# Editing a minibinder against sporulation protein YabP

The target is sporulation protein YabP from Eubacteriales.

Target sequence: MDTKKHTLSMIERKRLVITGVKEVFSFDEEEIELEIFEEGYMFLQGMDLHIVKMNVDTGELVVEGLISEIAYEEITTKKKSSVFGFFNK

Starting binder: SEDVFELARKHGIRLSGYLIADGLEMYVRAEGVEFVVRIRLNGPNVDIEIEESPEMSPEVREIVERVVREYAEFLARRRQ

Computed backbone of the complex, before any changes:
């Protein structure tokens, strides 16, 4: 049974443990875009970001690098500029 | 002992990716070359297509394949 409870645990802006991850939309060394169960979208900004662990049983994601920003955005029907923005009008 | 994503990082393997309509495109940089892996999800089934990959050491190839499989399983399980 996987958990939908979302937590963040960060050490020195270099290691971030995220739980409750529903979806990973994209990742590269500067930006990671996620969906979190019951919390909406989550965006990480930084440098040299990389996934170091991905636990399928728990929905846990561990990211290392230098994290500069962590942001949340609500899922709304009127905002279409995200992943699917250029396909949908 | 180590998670395969951490092992990949230690071997200089760099990864990026993004979701597509029916799966994931992953960009892998290893041993000085870059190639694309496509993972397609069809209900419980996972189809992995690797672009004709360049020559790489067997150890690195195994690590890449394990990382791809782990990510594919994560995506499939999250959508159940």

None of these binders has been made or assayed; all structures and binding effects are predictions.

## Phe5→Glu

Phe5→Glu is predicted to be deleterious relative to the starting design, which remains the reference. In binder helix 1, Phe5 rests against target Ile51, Val52 and Met54. The variant cannot be placed reliably, but a carboxylate probably suits this nonpolar patch poorly.

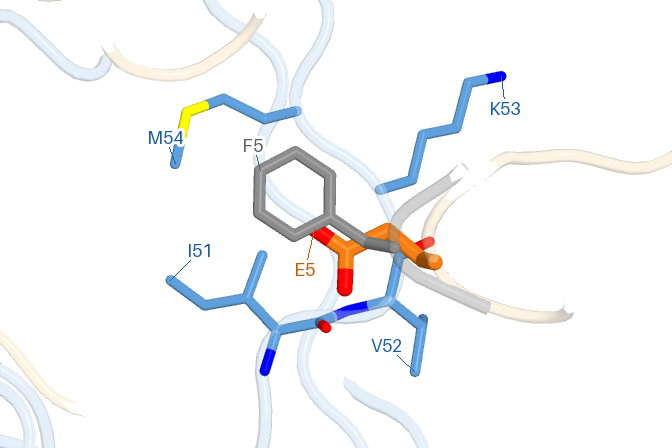
Phe5→Glu overlaid on the earlier pose, with the old side chain gray, the new one orange, and target Ile51, Val52, Lys53 and Met54 blue. Each close-up shows one of several predicted models, with close polar atoms joined by dashes; the text counts only contacts that most of the models share.

## Asp3→Asn

Asp3→Asn gives a much better predicted binder and becomes the reference. In a binder loop, Asp3 lies against target Lys53, whereas Asn3 hydrogen-bonds to the backbone of target Val52. The amide can donate a hydrogen bond where the carboxylate cannot, which may explain the gain.

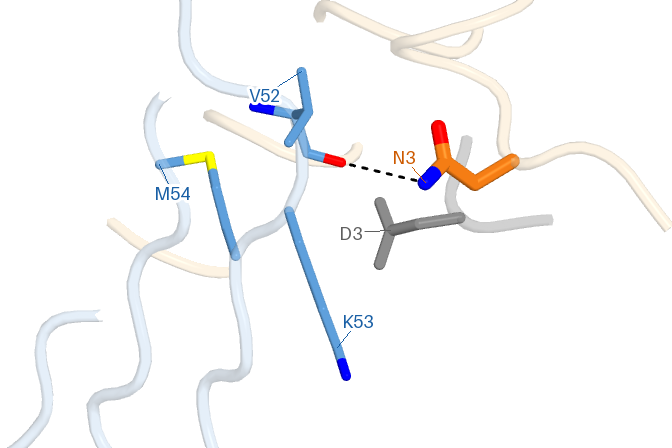
Asp3→Asn beside target Val52, Lys53 and Met54.

## Glu70→Asn

In helix 2, Glu70→Asn is predicted to be beneficial and joins Asn3 in the reference. Glu70 only grazes target Met54, while Asn70 hydrogen-bonds to its backbone, again suggesting that an amide suits exposed main chain. Binder Arg9 also gains a hydrogen bond to target His50, as does binder Tyr71 to the target Val24 backbone.

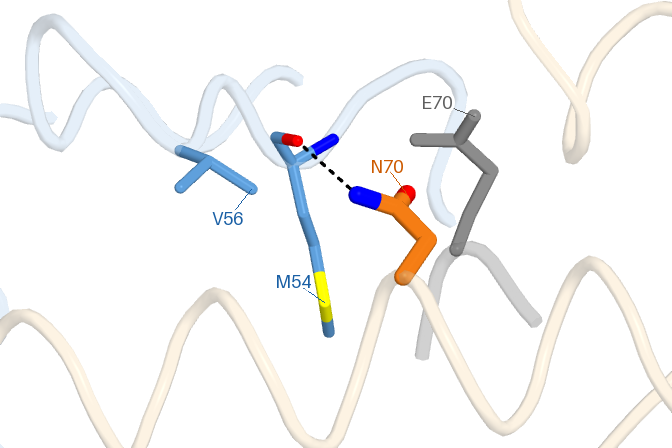
Glu70→Asn with target Met54 and Val56.

## Leu75→Ile

Leu75→Ile is predicted to be neutral, so the reference stands. Both isomers contact target Glu23 and Val24 from helix 2, and their branching seems to matter little.

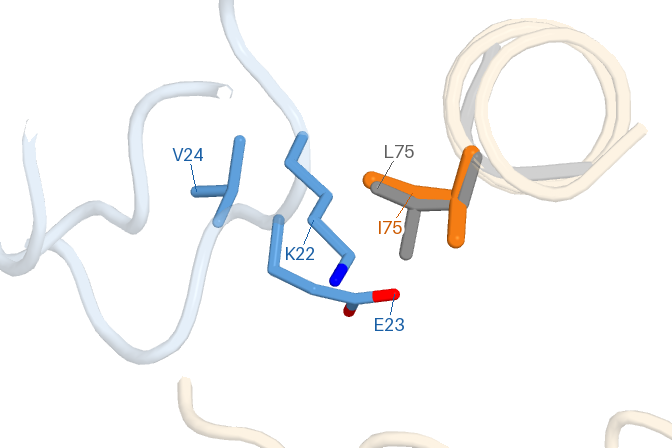
Leu75→Ile near target Lys22, Glu23 and Val24.

## Leu15→Pro

Leu15→Pro yields a poorer predicted binder and is dropped. Either residue only brushes target Phe27 from strand 1, but binder Tyr71 loses its hydrogen bond to target Val24. Proline restricts the backbone and lacks an amide hydrogen, so it may distort the strand.

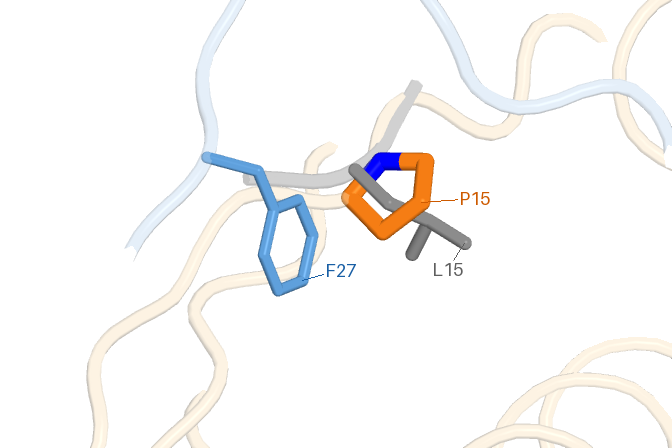
Leu15→Pro beside target Phe27.

## Phe5→Met, Leu19→Gln and Phe74→Leu

Together, Phe5→Met, Leu19→Gln and Phe74→Leu are predicted to be strongly deleterious and are not kept. In the reference, Leu19 in strand 1 meets target Val24 and Phe25, while Phe74 in helix 2 nestles among target Val21, Met54, Asn55, Val56, Gly59 and Glu60. Removing the rings at 5 and 74 and making position 19 polar plausibly erodes nonpolar packing, but no dependable pose emerges and no edit can be singled out.

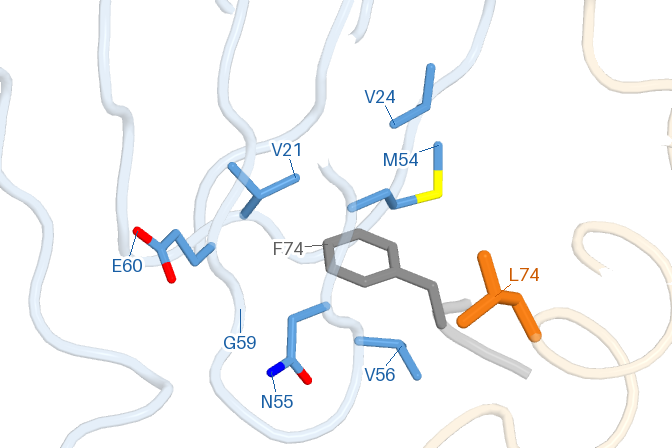
Phe74→Leu among target Val21, Val24, Met54, Asn55, Val56, Gly59 and Glu60.

## Phe74→Val

Phe74→Val alone makes a much poorer predicted binder, and Phe74 stays. Of the ring's partners, valine retains only target Met54. The binder shifts, and its Asn70 and Tyr71 lose their hydrogen bonds to the target backbone. A large side chain here appears to hold helix 2 in place.

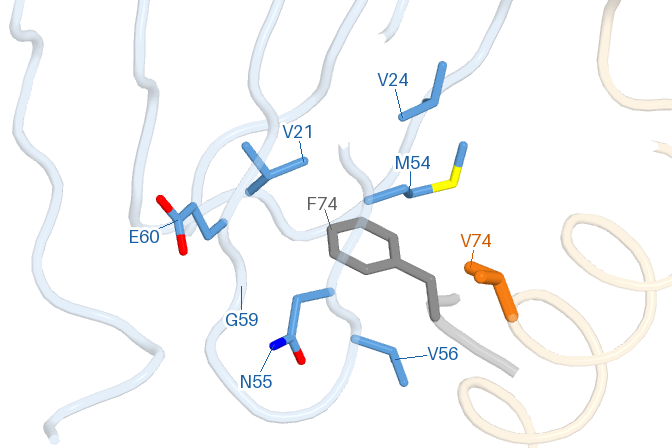
Phe74→Val with target residues including Val21, Met54, Val56 and Gly59.

## Leu75→Lys

The predicted effect of Leu75→Lys is neutral, leaving the reference unchanged. Lysine gives up contact with target Val24 and forms a salt bridge with target Glu23, while binder Arg79 loses its own bridge to that residue. One ion pair may simply replace another.

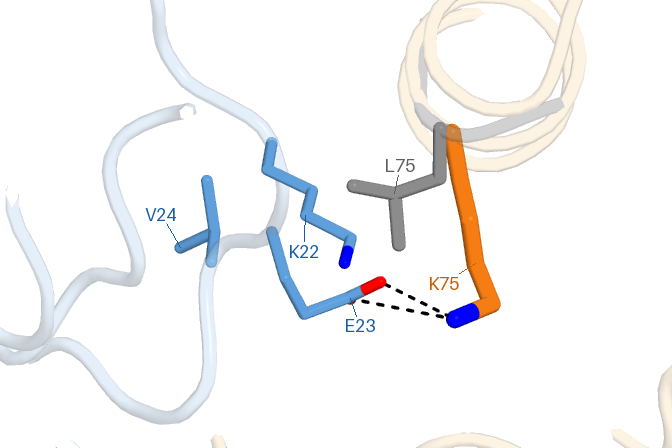
Leu75→Lys near target Lys22, Glu23 and Val24.

## Phe5→Glu, Asn70→Glu and Tyr71→Arg

Combining Phe5→Glu, Asn70→Glu and Tyr71→Arg produces a far poorer predicted binder, which is set aside. Glu5 retains only target Val52, and Glu70 lacks the hydrogen bond to target Met54. In helix 2, Tyr71 reaches target Val24, Phe27 and Met54, but Arg71 reaches only the last. Charges probably fit these largely nonpolar surfaces badly, though each edit's share is unresolved.

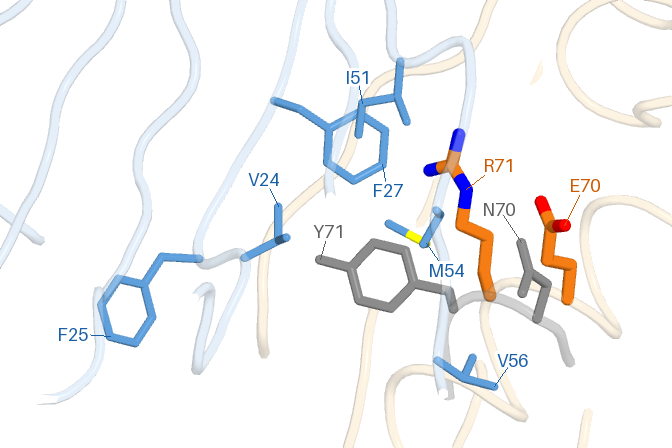
Tyr71→Arg and Asn70→Glu with target Val24, Phe25, Phe27, Ile51, Met54 and Val56.

## Gly17→Val

Gly17→Val is predicted to be highly deleterious, so glycine stays. Gly17 pairs binder strand 1 with target Phe27 through backbone hydrogen bonding. A branched side chain may crowd that pairing, although the variant's placement is too uncertain to show this.

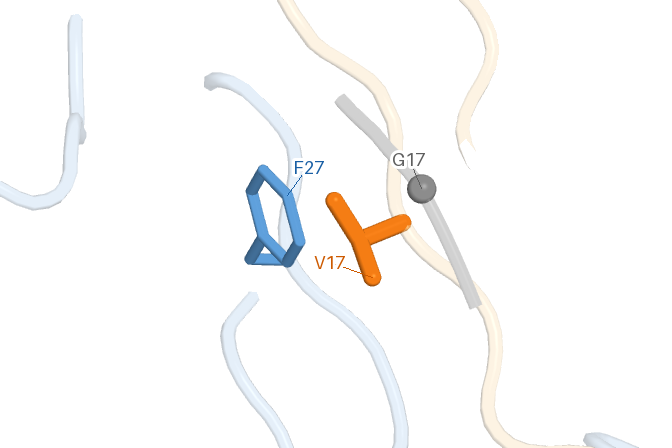
Gly17→Val overlaid on the earlier pose, beside target Phe27.

## Asn3→Ala, Arg29→Gly and Arg78→Glu

The variant with Asn3→Ala, Arg29→Gly and Arg78→Glu is a much poorer predicted binder and is discarded. Ala3 loses the hydrogen bond to target Val52, and Gly29, in strand 2, loses the salt bridge to target Glu29. In helix 2, Arg78 touches target Lys22, Phe37 and Gly59 and hydrogen-bonds to the target Val56 backbone; Glu78 keeps only target Phe37. Any of these losses could contribute.

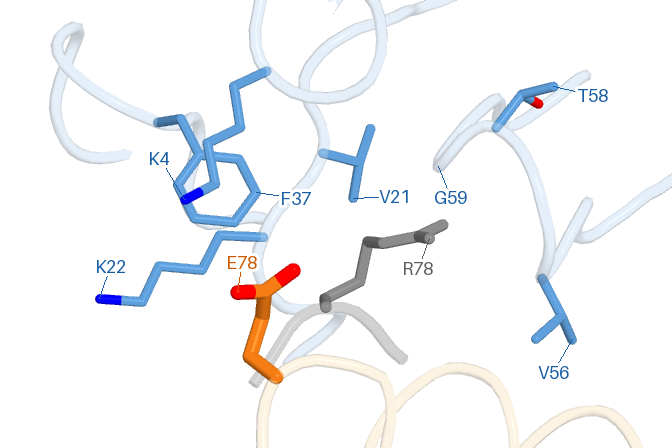
Arg78→Glu with target residues including Lys22, Phe37, Val56 and Gly59.

## Arg14→Tyr, Ser16→Asp and Arg79→Tyr

As a set, Arg14→Tyr, Ser16→Asp and Arg79→Tyr are predicted to be strongly deleterious, and the reference holds. In strand 1, Arg14 forms salt bridges with target Glu29 and Asp48, and Ser16 sits against target Asp28. In helix 2, Arg79 pairs with target Glu23. The variant has no trustworthy pose, but removing positive charge and adding negative charge likely works against these acidic partners.

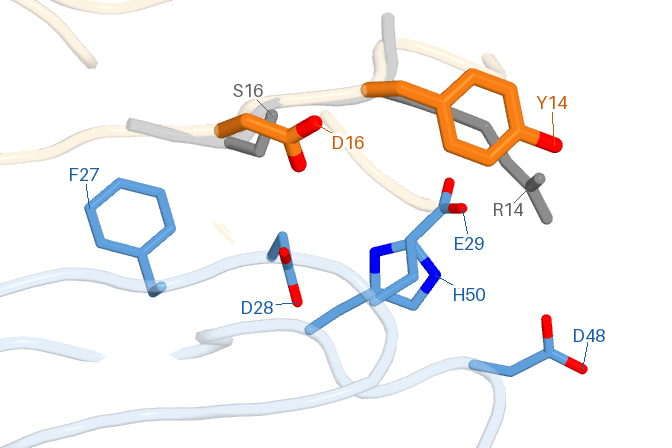
Arg14→Tyr and Ser16→Asp with target Phe27, Asp28, Glu29, Asp48 and His50.

## Arg79→Ala

Arg79→Ala gives a poorer predicted binder and is not retained. Alanine makes no lasting target contact, and the salt bridge to target Glu23 disappears, as does that between binder Arg29 and target Glu29. The lost charge pairing probably accounts for the cost.

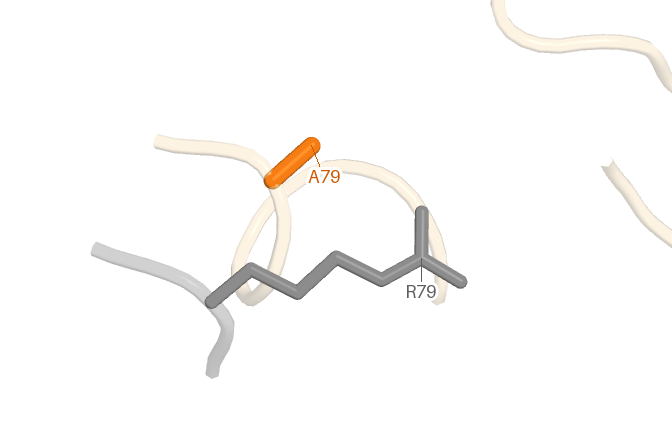
Arg79→Ala, with the old binder overlaid on the new pose and no target residue near enough to draw.

## Leu19→Tyr

Leu19→Tyr is predicted to be very deleterious, so leucine remains. Tyrosine preserves both packing and backbone pairing with target Phe25 but loses contact with target Val24. The larger, more polar side chain may fit less well, though the contacts hardly explain so large a penalty.

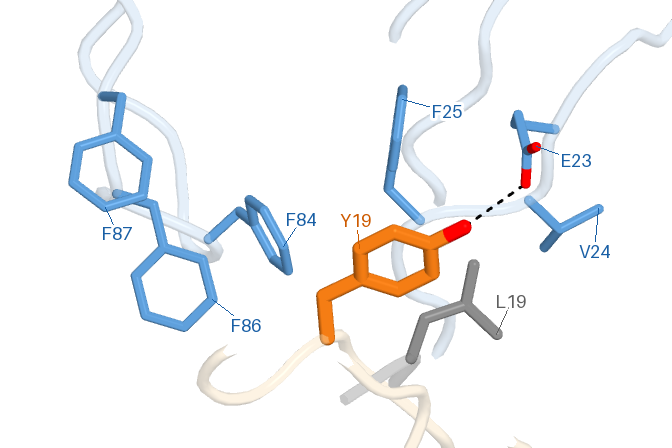
Leu19→Tyr with target Glu23, Val24, Phe25, Phe84, Phe86 and Phe87.

## Arg9→Gln, Arg14→Ala and Tyr71→Ser

With Arg9→Gln, Arg14→Ala and Tyr71→Ser, the design is a far poorer predicted binder, and none is kept. Gln9, in helix 1, still touches target His50 but loses the hydrogen bond to it and the salt bridge to target Asp48. Ala14 forfeits the bridges to target Glu29 and Asp48, and Ser71 no longer engages the target consistently. Lost ion pairs and lost packing may both matter.

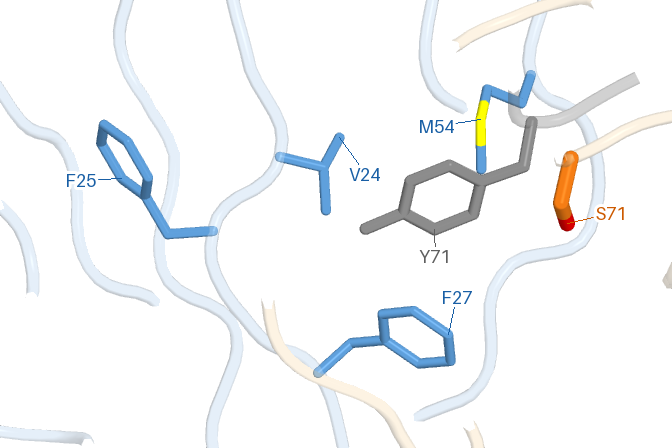
Tyr71→Ser with target Val24, Phe25, Phe27 and Met54.

## Phe5→Glu with Asn3 and Asn70 present

On the current reference, Phe5→Glu is predicted to be strongly deleterious and is again rejected. Glutamate contacts target Val52 and Lys53 and hydrogen-bonds to the target Met54 backbone, but loses the ring's packing against target Ile51 and Met54. The new bond apparently cannot replace that nonpolar burial.

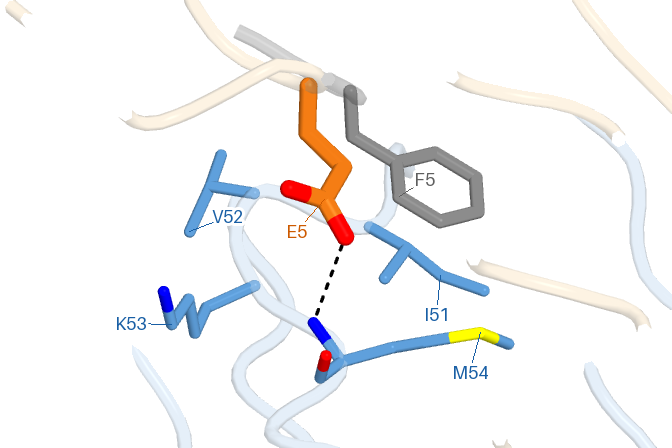
Phe5→Glu beside target Ile51, Val52, Lys53 and Met54.

## Leu24→Met, Val68→Ala and Tyr71→Met

Jointly, Leu24→Met, Val68→Ala and Tyr71→Met are predicted to be beneficial, and all enter the reference. In strand 2, Met24 reaches target Val24 and Phe27, where Leu24 has no persistent contact. Met71 keeps target Phe27 and Met54 but gives up packing and hydrogen bonding with target Val24. Position 68, in helix 2, makes no stable target contact either way. The flexible methionines may share this nonpolar surface well, but no variant isolates their contributions.

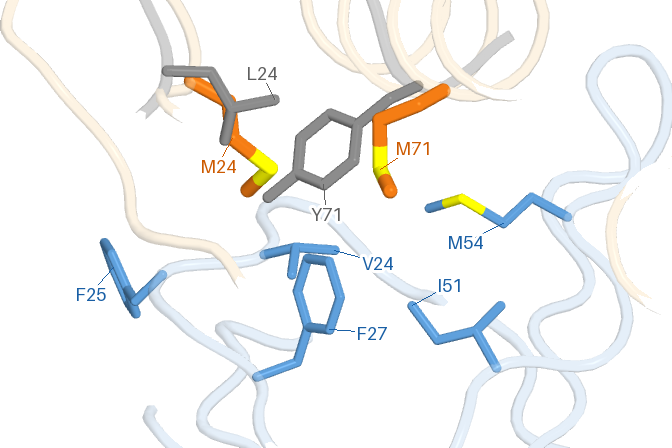
Tyr71→Met and Leu24→Met with target Val24, Phe25, Phe27, Ile51 and Met54.

## Phe5→Val, Met24→Trp and Arg79→Lys

Introducing Phe5→Val, Met24→Trp and Arg79→Lys gives a much poorer predicted binder, so the reference stands. Val5 keeps target Ile51 and Val52 but loses target Lys53 and Met54. Trp24 trades packing against target Val24 and Phe27 for hydrogen bonds to target Glu23 and the target Val24 backbone. Lys79 preserves the salt bridge to target Glu23, making lost packing the likelier cause.

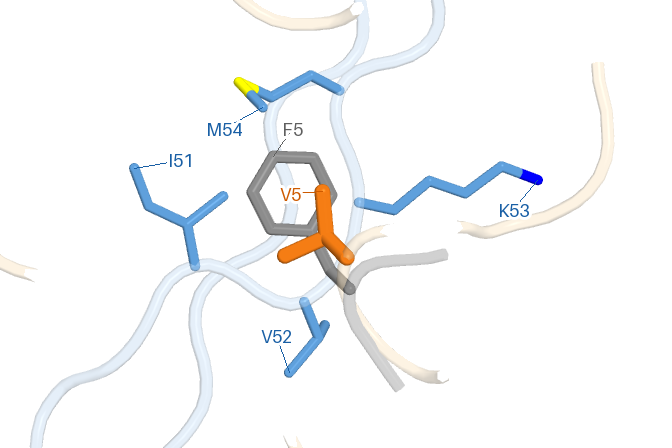
Phe5→Val beside target Ile51, Val52, Lys53 and Met54.

## The final design

The best design carries Asp3→Asn, Leu24→Met, Val68→Ala, Glu70→Asn and Tyr71→Met, and is a much better predicted binder than the start.

Final sequence: SENVFELARKHGIRLSGYLIADGMEMYVRAEGVEFVVRIRLNGPNVDIEIEESPEMSPEVREIVERVARNMAEFLARRRQ

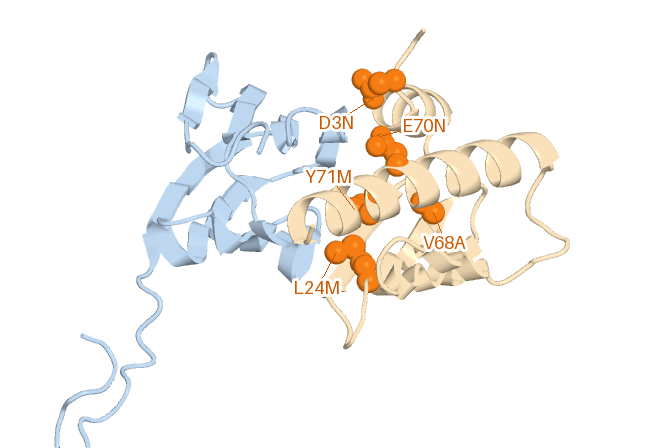
The final complex, with the target pale blue, the binder pale orange and side chains that differ from the start as orange spheres.

## What YabP wants from a binder

The predictions favor a nonpolar center, with binder Phe5 against target Ile51, Val52 and Met54, and binder Phe74 among target Val21, Met54, Val56 and Gly59. Binder Met24 and Met71, favored as a set with Ala68, cover target Val24, Phe27 and Met54. In strand 1, Gly17 and Leu19 are preferred where the backbone pairs with target Phe27 and Phe25.

Around this center, the predictions favor asparagine over the original acids at binder positions 3 and 70, where it hydrogen-bonds to target backbone. They also favor a positive charge at 79, facing target Glu23. Binder arginines 9, 14 and 29 complement target Asp48 and Glu29, though their support comes only from combined edits. Position 75 tolerates leucine, isoleucine or lysine.

The changes to avoid in the binder, according to the predictions, are an acid at 5, proline at 15, added bulk at 17, tyrosine at 19, a small side chain at 74, and removal of the positive charges facing the target's acids.